# Shaping a nanobody against a CheY-like receiver domain

Our target is a CheY-like response regulator receiver domain from Anaeromyxobacter. The site we will look at is mostly loops, bordered by parts of helices and a short stretch of strand.

Here is the target: METAGNVVRRVILVEDDPGMREAIRALLVRVGYQVAPAVDGAEAWELLARGPRPAAVLVDLYTPRMTGHDLVARIRRTPRLAVVPIIAMSGERASRDRPAAEAFLEKPFSREQLEWALEQVGAD

And here is our starting binder, a nanobody: QLQLVESGGGLVQAGGSLRLSCTASGSTLAAVWFRQGPGKEREFVAVIFWKTGFKYYVDSVKGRFTISRDNAKNTLYLQMNSLKSEDTAVYYCAAQPAGGDTKEYWGKGTRVTVSS

Structure prediction before any mutation:
Amino acid sequence: METAGNVVRRVILVEDDPGMREAIRALLVRVGYQVAPAVDGAEAWELLARGPRPAAVLVDLYTPRMTGHDLVARIRRTPRLAVVPIIAMSGERASRDRPAAEAFLEKPFSREQLEWALEQVGAD
Amino acid sequence: QLQLVESGGGLVQAGGSLRLSCTASGSTLAAVWFRQGPGKEREFVAVIFWKTGFKYYVDSVKGRFTISRDNAKNTLYLQMNSLKSEDTAVYYCAAQPAGGDTKEYWGKGTRVTVSS
């Protein structure tokens, strides 16, 4: 693949369930992203604070140490990260405490739903 | 390279209003307002995402500030009402360009002074 697009776009994936994390990681790789997985908001923050800015963050609302709400708030407060697109993921029931995220994916979701969300937030 | 120019700052009495503008040289995916008060660190104010129209505000400005956009003019607005002395700051816009560039670009800022 040649073009200015030789730069592979990186997504940070925050998911504490190892099976779900691997499934979502595999979907992201199939659509053309590099993936930096994290088990919770605290690990994700370490990746964000010390690594290159990602094209998007996919965050599960239910992570053990730092909630999706806390992570999103911290991203928005940090100048170099404030415009990073955030896609929130939720389980079978809709969360009433939606974080400040520009898109939502209800689990389980298809490859096509993931691609659409990434396109909507401009991460593609 | 995306260029951003803020305008609309000035001196205003507490309780008053100002409208800030930020014009981008090209299309953007998302844009944000930050502010930096005297002796303080830069603080997030509000963000808007172009495609979805989704908006988010820091708690201290909810109900007083409104972020909006005009896609045809590549312009971001911040309507600031019920201004307080604590809102005194240099206000900066930042944006991520459309078309895959993940780099965030910043304007030079516009100064807002709220006198009591």
């Amino acid at each position: 693949m040649e073009t200015a697009g030789n730069v592979v776009r990186r997504v940070i994936l925050v998911e504490d369930d190892p099976g779900m994390r691997e499934a979502i990681r595999a979907l992201l790789v199939r659509v053309g992203y590099q993936v930096a997985p994290a088990v919770d908001g605290a690990e994700a923050w370490e990746l964000l604070a010390r690594g290159p800015r990602p094209a998007a963050v996919l965050v599960d609302l239910y992570t053990p140490r730092m909630t999706g709400h806390d992570l999103v708030a911290r991203i928005r407060r940090t100048p170099r990260l404030a415009v990073v697109p955030i896609i929130a993921m939720s389980g079978e029931r809709a969360s009433r405490d939606r974080p400040a995220a520009e898109a939502f994916l209800e689990k389980p979701f298809s490859r096509e739903q993931l691609e659409w969300a990434l396109e909507q937030v401009g991460a593609d | 390279q995306l260029q951003l120019v803020e305008s609309g700052g000035g001196l205003v009495q507490a309780g008053g209003s100002l409208r800030l503008s930020c014009t981008a040289s090209g299309s953007t995916l998302a844009a944000v307002w930050f502010r930096q008060g005297p002796g303080k660190e830069r603080e997030f104010v509000a963000v808007i995402f172009w495609k979805t129209g989704f908006k988010y505000y820091v708690d201290s400005v909810k109900g007083r500030f409104t972020i909006s956009r005009d896609n045809a003019k590549n312009t971001l607005y911040l309507q600031m009402n019920s201004l307080k002395s604590e809102d005194t700051a240099v206000y900066y816009c930042a944006a991520q360009p459309a078309g895959g560039d993940t780099k965030e670009y910043w304007g030079k800022g516009t100064r807002v002074t709220v006198s009591s």

Every structure and outcome here is a computed prediction, with no binding measurement behind it. Residues are numbered sequentially along each chain, without an antibody numbering scheme. We compare each variant with the working design, meaning the best so far.

## Q96R

We begin with Q96R, and the variant ranks better. With glutamine, the nanobody has no reliable placement on the target. Its new Arg96 rests against target Val83 and Pro85 and hydrogen bonds to the backbone of Val121. Arginine offers a long hydrocarbon stem and a tip rich in hydrogen bond donors, and both probably help here. This becomes the working design.

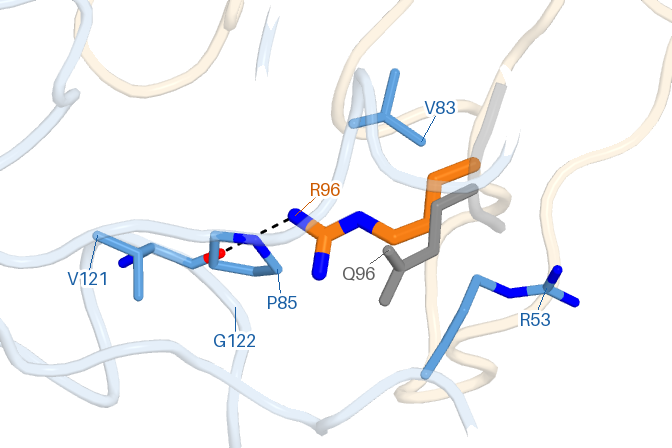
Q96R, with the old side chain in gray, the new one in orange, and target residues including Val83, Pro85 and Val121 in blue. Dashes in these pictures mark polar contacts in a single prediction; some don't hold up in repeat predictions, and the text doesn't count them.

## R96E

Now we reverse the charge with R96E, which ranks far worse. The arginine's contacts go, and the binder's placement is uncertain again. Glutamate cannot donate a hydrogen bond to a backbone carbonyl, which may be part of the reason. We keep Arg96.

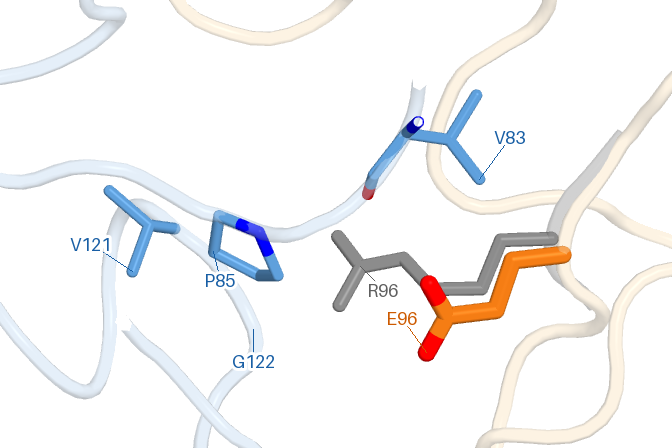
R96E laid onto the earlier design's pose, beside target Val83, Pro85, Val121 and Gly122.

## D101S

With D101S, the ranking stays about the same. Neither aspartate nor serine makes a lasting contact with the target in this setting, so there is little to gain or lose. The working design keeps its aspartate.

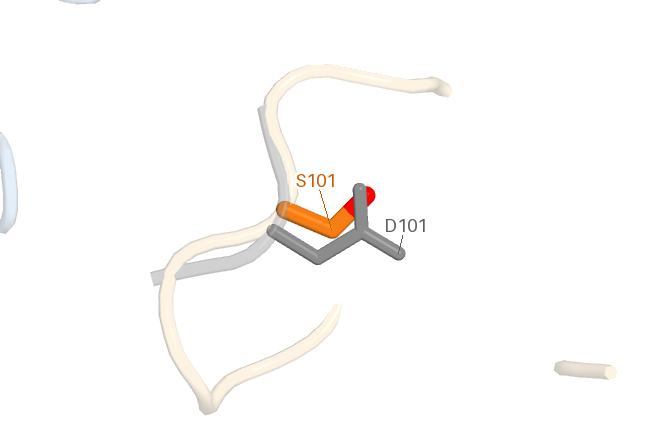
D101S, with no target residue near enough to be drawn.

## D101S and E104Q

Pair D101S with E104Q, and the variant ranks far better. Binder Glu104 lies against target Arg80 and Val83. Gln104 keeps the Val83 contact and hydrogen bonds to the backbone of target Pro79, Ala82 and Val83, while binder Ser101 now meets target Ala55. Elsewhere, binder Arg96 gains a salt bridge with target Glu102, and the binder's Phe49 and Phe54 shift their contacts.

Since D101S alone does little, the evidence points to E104Q, by itself or together with the serine. A neutral side chain plausibly sits more comfortably beside backbone carbonyls than a negative one. We carry both substitutions forward.

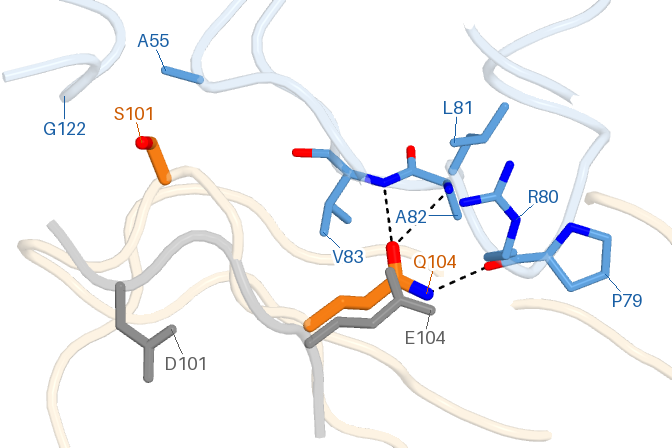
E104Q and D101S, shown with target Ala55 and the loop from Pro79 to Val83.

## R96E and S101R

The combination of R96E and S101R ranks far worse. Binder Glu96 finds a salt bridge with target Arg53, but gives up the arginine's contacts with target Val83, Pro85, Glu102 and Val121. Binder Arg101 still touches target Ala55, yet brings its positive charge close to target Arg9. Either change could hurt, and we have already seen R96E do so alone. We take neither.

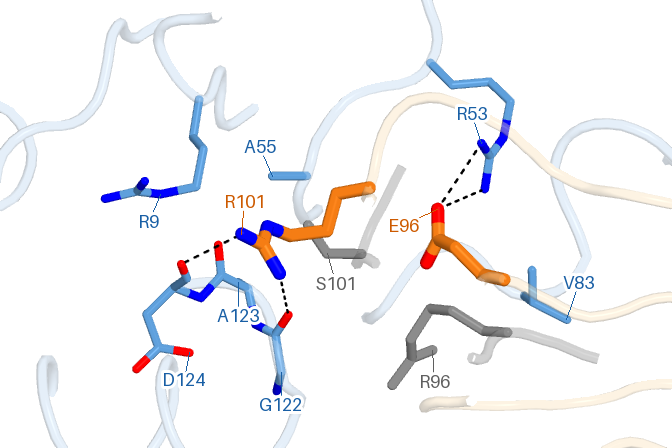
S101R and R96E among target residues including Arg9, Arg53, Ala55 and Val83.

## V32G and T102P

Next come V32G and T102P, and together they rank far worse. Binder Val32 sits against target Val83, which glycine, having no side chain, hardly reaches. Binder Pro102 preserves a backbone hydrogen bond to target Arg53 but loses the threonine's packing against target Ala55. We cannot divide the blame from this pair, and the working design stands.

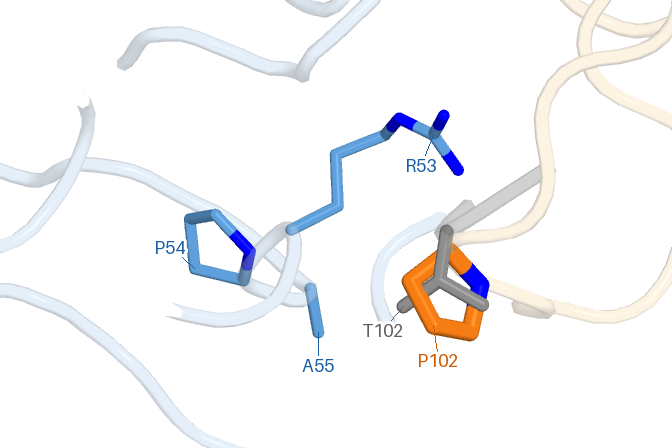
The T102P substitution beside target Arg53, Pro54 and Ala55.

## T102P

What about T102P alone? It ranks far worse. This time the hydrogen bond to target Arg53 disappears, and the proline only grazes target Val7 and Arg53. Binder positions 101 and 102 both lose touch with target Ala55. Proline restricts the backbone and lacks an amide hydrogen, so it may keep this loop from lying along the target. Thr102 stays.

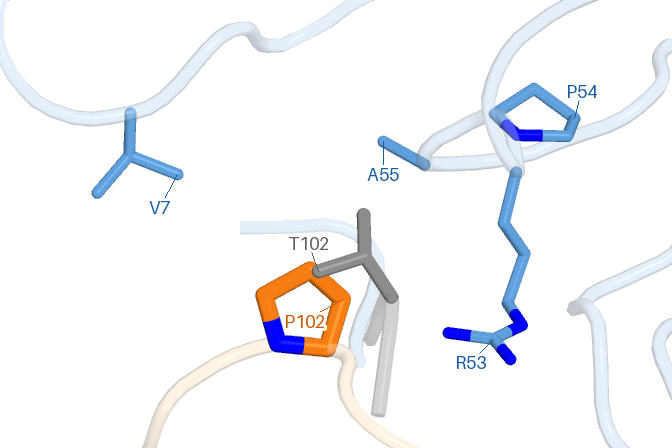
T102P with target Val7, Arg53, Pro54 and Ala55.

## K51D and Y56T

The variant carrying K51D and Y56T ranks far worse. Binder Lys51 leans on target Gln120, and binder Tyr56 on target Ala100, and the shorter replacements scarcely reach those partners. The aspartate also puts negative charge in the neighborhood of target Glu119. Lost reach and repulsion are both plausible, but this variant does not separate the substitutions. Both are dropped.

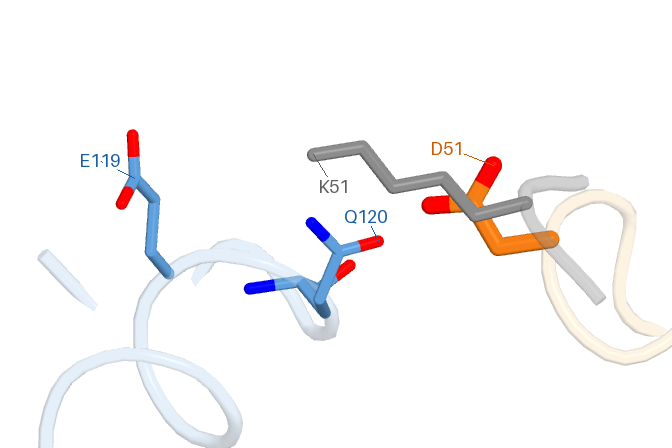
The K51D substitution near target Glu119 and Gln120.

## F54L

When we make F54L, the design ranks better. Binder Phe54 lies along target Arg98, Pro99 and Ala100, whereas leucine contacts target Phe104. Its neighbors adjust too. Binder Thr52 gains packing against target Ala103, and binder Tyr56 now touches target Pro99 and hydrogen bonds to its backbone, although binder Phe49 leaves target Ala100.

A reasonable reading is that a smaller hydrophobic side chain lets this whole segment settle more snugly. Leu54 joins the working design.

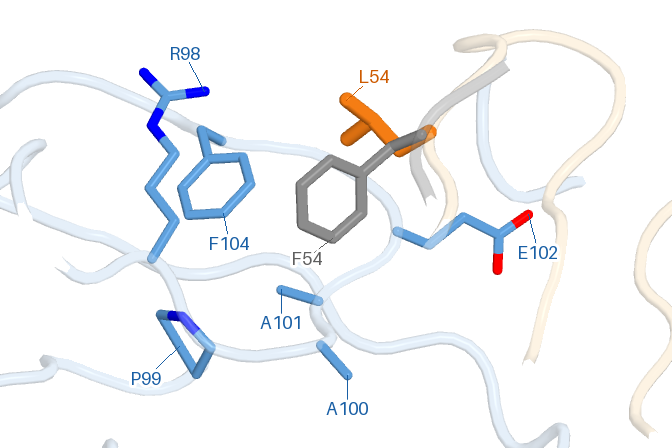
F54L with target residues Arg98 through Glu102, and Phe104.

## L29T and Y56M

Making L29T and Y56M together gives a variant that ranks far worse. Binder Leu29 only brushes the target, and threonine makes no consistent contact. The visible change is larger at binder position 56. Tyrosine covers target Pro99, Ala100 and Ala101 and hydrogen bonds to that loop's backbone, while methionine retains only the packing against Ala100. We may suspect Y56M, though the pair cannot prove it. Neither is kept.

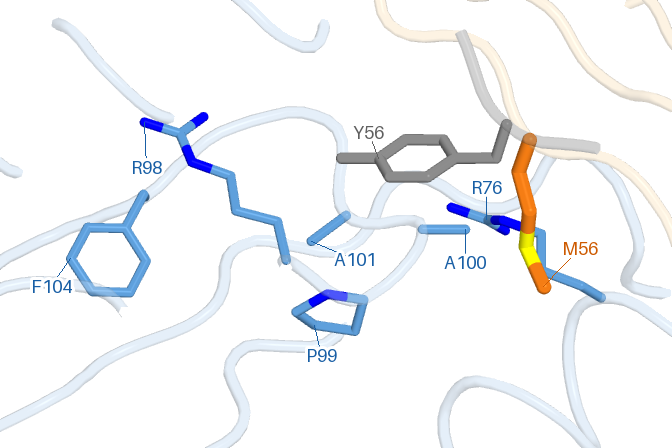
The Y56M substitution, with target Arg76, Phe104 and the stretch from Arg98 to Ala101.

## R96V

Back at binder position 96, R96V ranks far worse. Valine still touches target Val83, but the backbone hydrogen bonds to target Val83 and Val121, the packing against Pro85 and the salt bridge with Glu102 all go. A small hydrophobic contact apparently cannot replace arginine's reach and charged tip, so Arg96 remains.

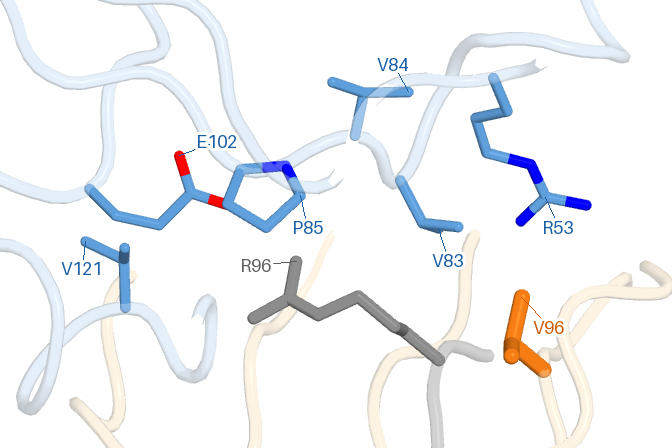
R96V among target residues including Val83, Pro85, Glu102 and Val121.

## Q104M

Q104M leaves the ranking essentially unchanged. Methionine gives up the glutamine's backbone hydrogen bonds and instead lies against target Pro79, Arg80 and Val83.

This refines our reading of E104Q. Those hydrogen bonds look important, yet they can be traded away. Perhaps packing compensates, or perhaps what matters most is the absence of glutamate's charge. We stay with Gln104.

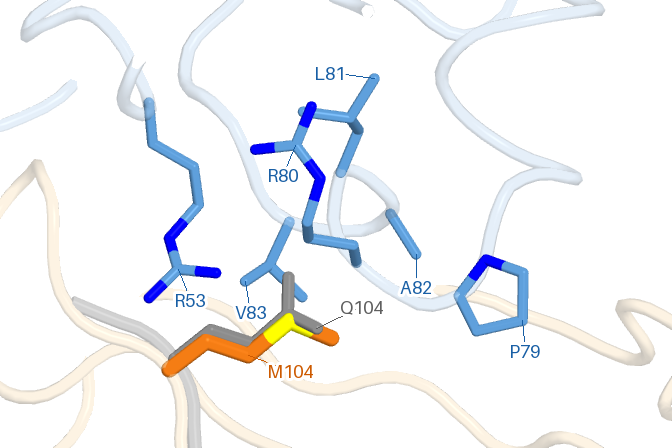
Q104M beside target Arg53 and the loop from Pro79 to Val83.

## Y56M

Taken by itself, Y56M ranks far worse. Again the tyrosine's hydrogen bonds to the backbone of target Pro99 and Ala101 vanish, leaving contact with Ala100 alone. Binder Thr52 and Leu54 also come away from target Ala103 and Phe104. So this substitution is enough for a large drop without L29T, and we set it aside.

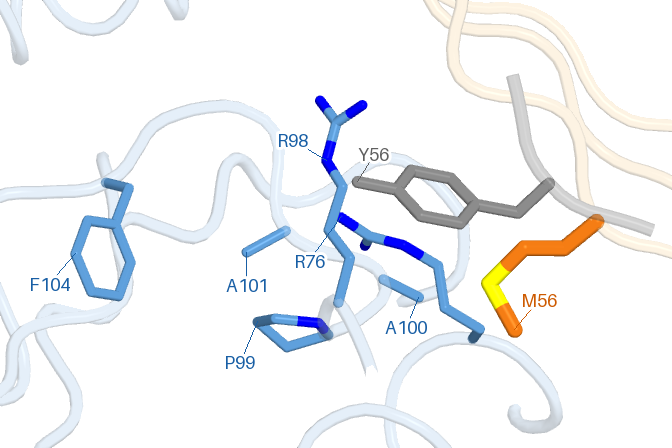
Y56M with target residues including Pro99, Ala100, Ala101 and Phe104.

## Y56D

We try an acidic side chain there, Y56D, and it ranks far worse. Aspartate likewise touches only target Ala100 and makes none of the tyrosine's hydrogen bonds. With both a hydrophobic and a charged replacement falling short, the likely need is for a broad ring that holds a hydroxyl within reach of the backbone. The binder keeps Tyr56.

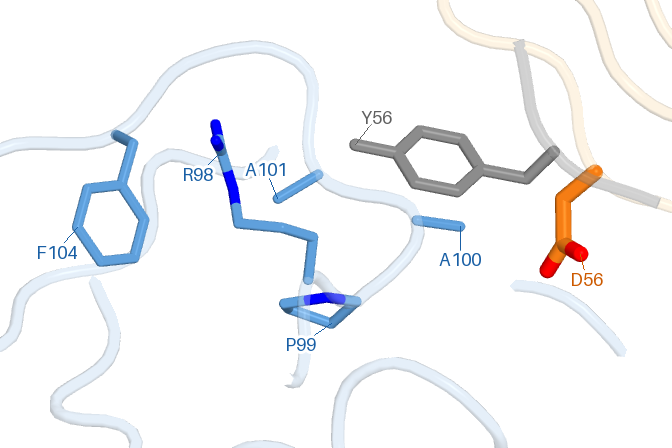
Y56D beside target Arg98, Pro99, Ala100, Ala101 and Phe104.

## A94K and A95W

With A94K and A95W, the design ranks far worse. Both binder alanines only skim target Val83, and once they are enlarged, no dependable arrangement of the complex emerges. The bulk may crowd the interface or disturb the nanobody's own packing, but we have no contacts to tell us which. The alanines stay.

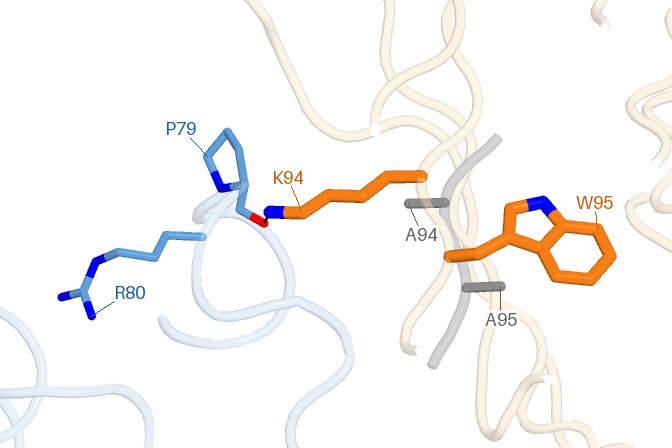
A94K and A95W with target Pro79 and Arg80.

## V32Y

The substitution V32Y ranks far worse. Where binder Val32 fits against target Val83, tyrosine leaves the nanobody without a well-defined placement. There is probably too little room for an aromatic ring, and we keep the valine.

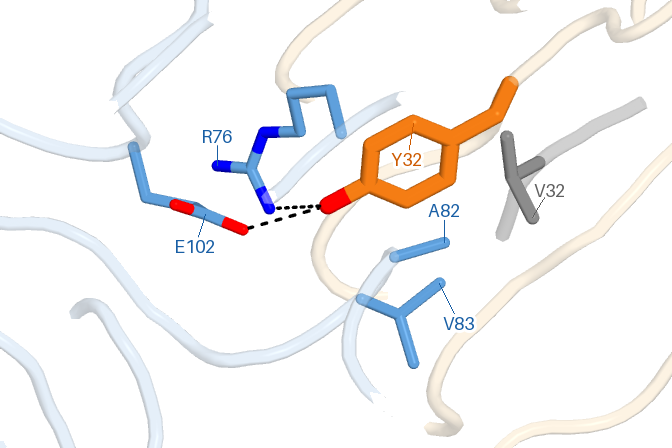
V32Y with target Arg76, Ala82, Val83 and Glu102.

## The design with F54L, Q96R, D101S and E104Q

Our best design overall carries F54L, Q96R, D101S and E104Q. It ranks far better than the start, and its interface is predicted with confidence.

Here is its sequence: QLQLVESGGGLVQAGGSLRLSCTASGSTLAAVWFRQGPGKEREFVAVIFWKTGLKYYVDSVKGRFTISRDNAKNTLYLQMNSLKSEDTAVYYCAARPAGGSTKQYWGKGTRVTVSS

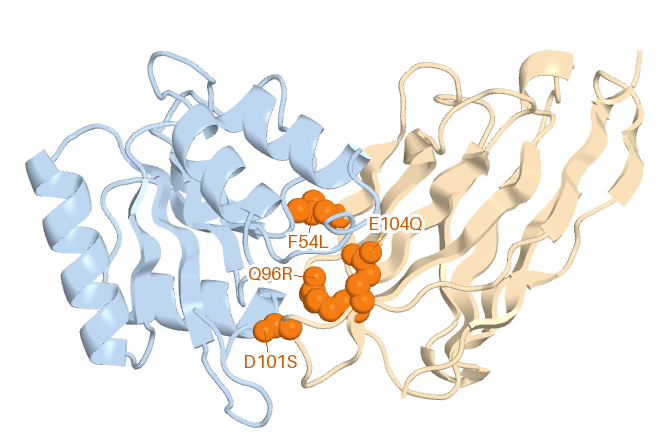
The whole complex, with the target in pale blue, the binder in pale orange, and the side chains that differ from the start as orange spheres.

So what does this target want from a binder? The predictions favor close packing around target Val83, with hydrogen bond donors reaching the exposed backbone of the target's loops. At binder position 96 they favor arginine, which combines packing, backbone hydrogen bonds and a salt bridge to target Glu102. At binder position 104 they favor a neutral side chain, with glutamine and methionine doing about equally well, and at position 32 a compact valine.

Along target Pro99 to Phe104, they favor tyrosine at binder position 56 and leucine over phenylalanine at 54. Near target Arg53 and Ala55, they favor binder Thr102, accompanied by a Ser101 that shows no benefit alone. The binder's Phe34, Phe44, Phe49 and Trp106 add aromatic packing, and its Lys51 pairs with target Glu119, though no variant tests these individually.

As for what to avoid in the binder, the predictions disfavor glutamate or valine at 96, methionine or aspartate at 56, proline at 102, tyrosine at 32, and large side chains at 94 and 95 together. More generally, they suggest keeping negative charge away from the places where this target presents its backbone carbonyls.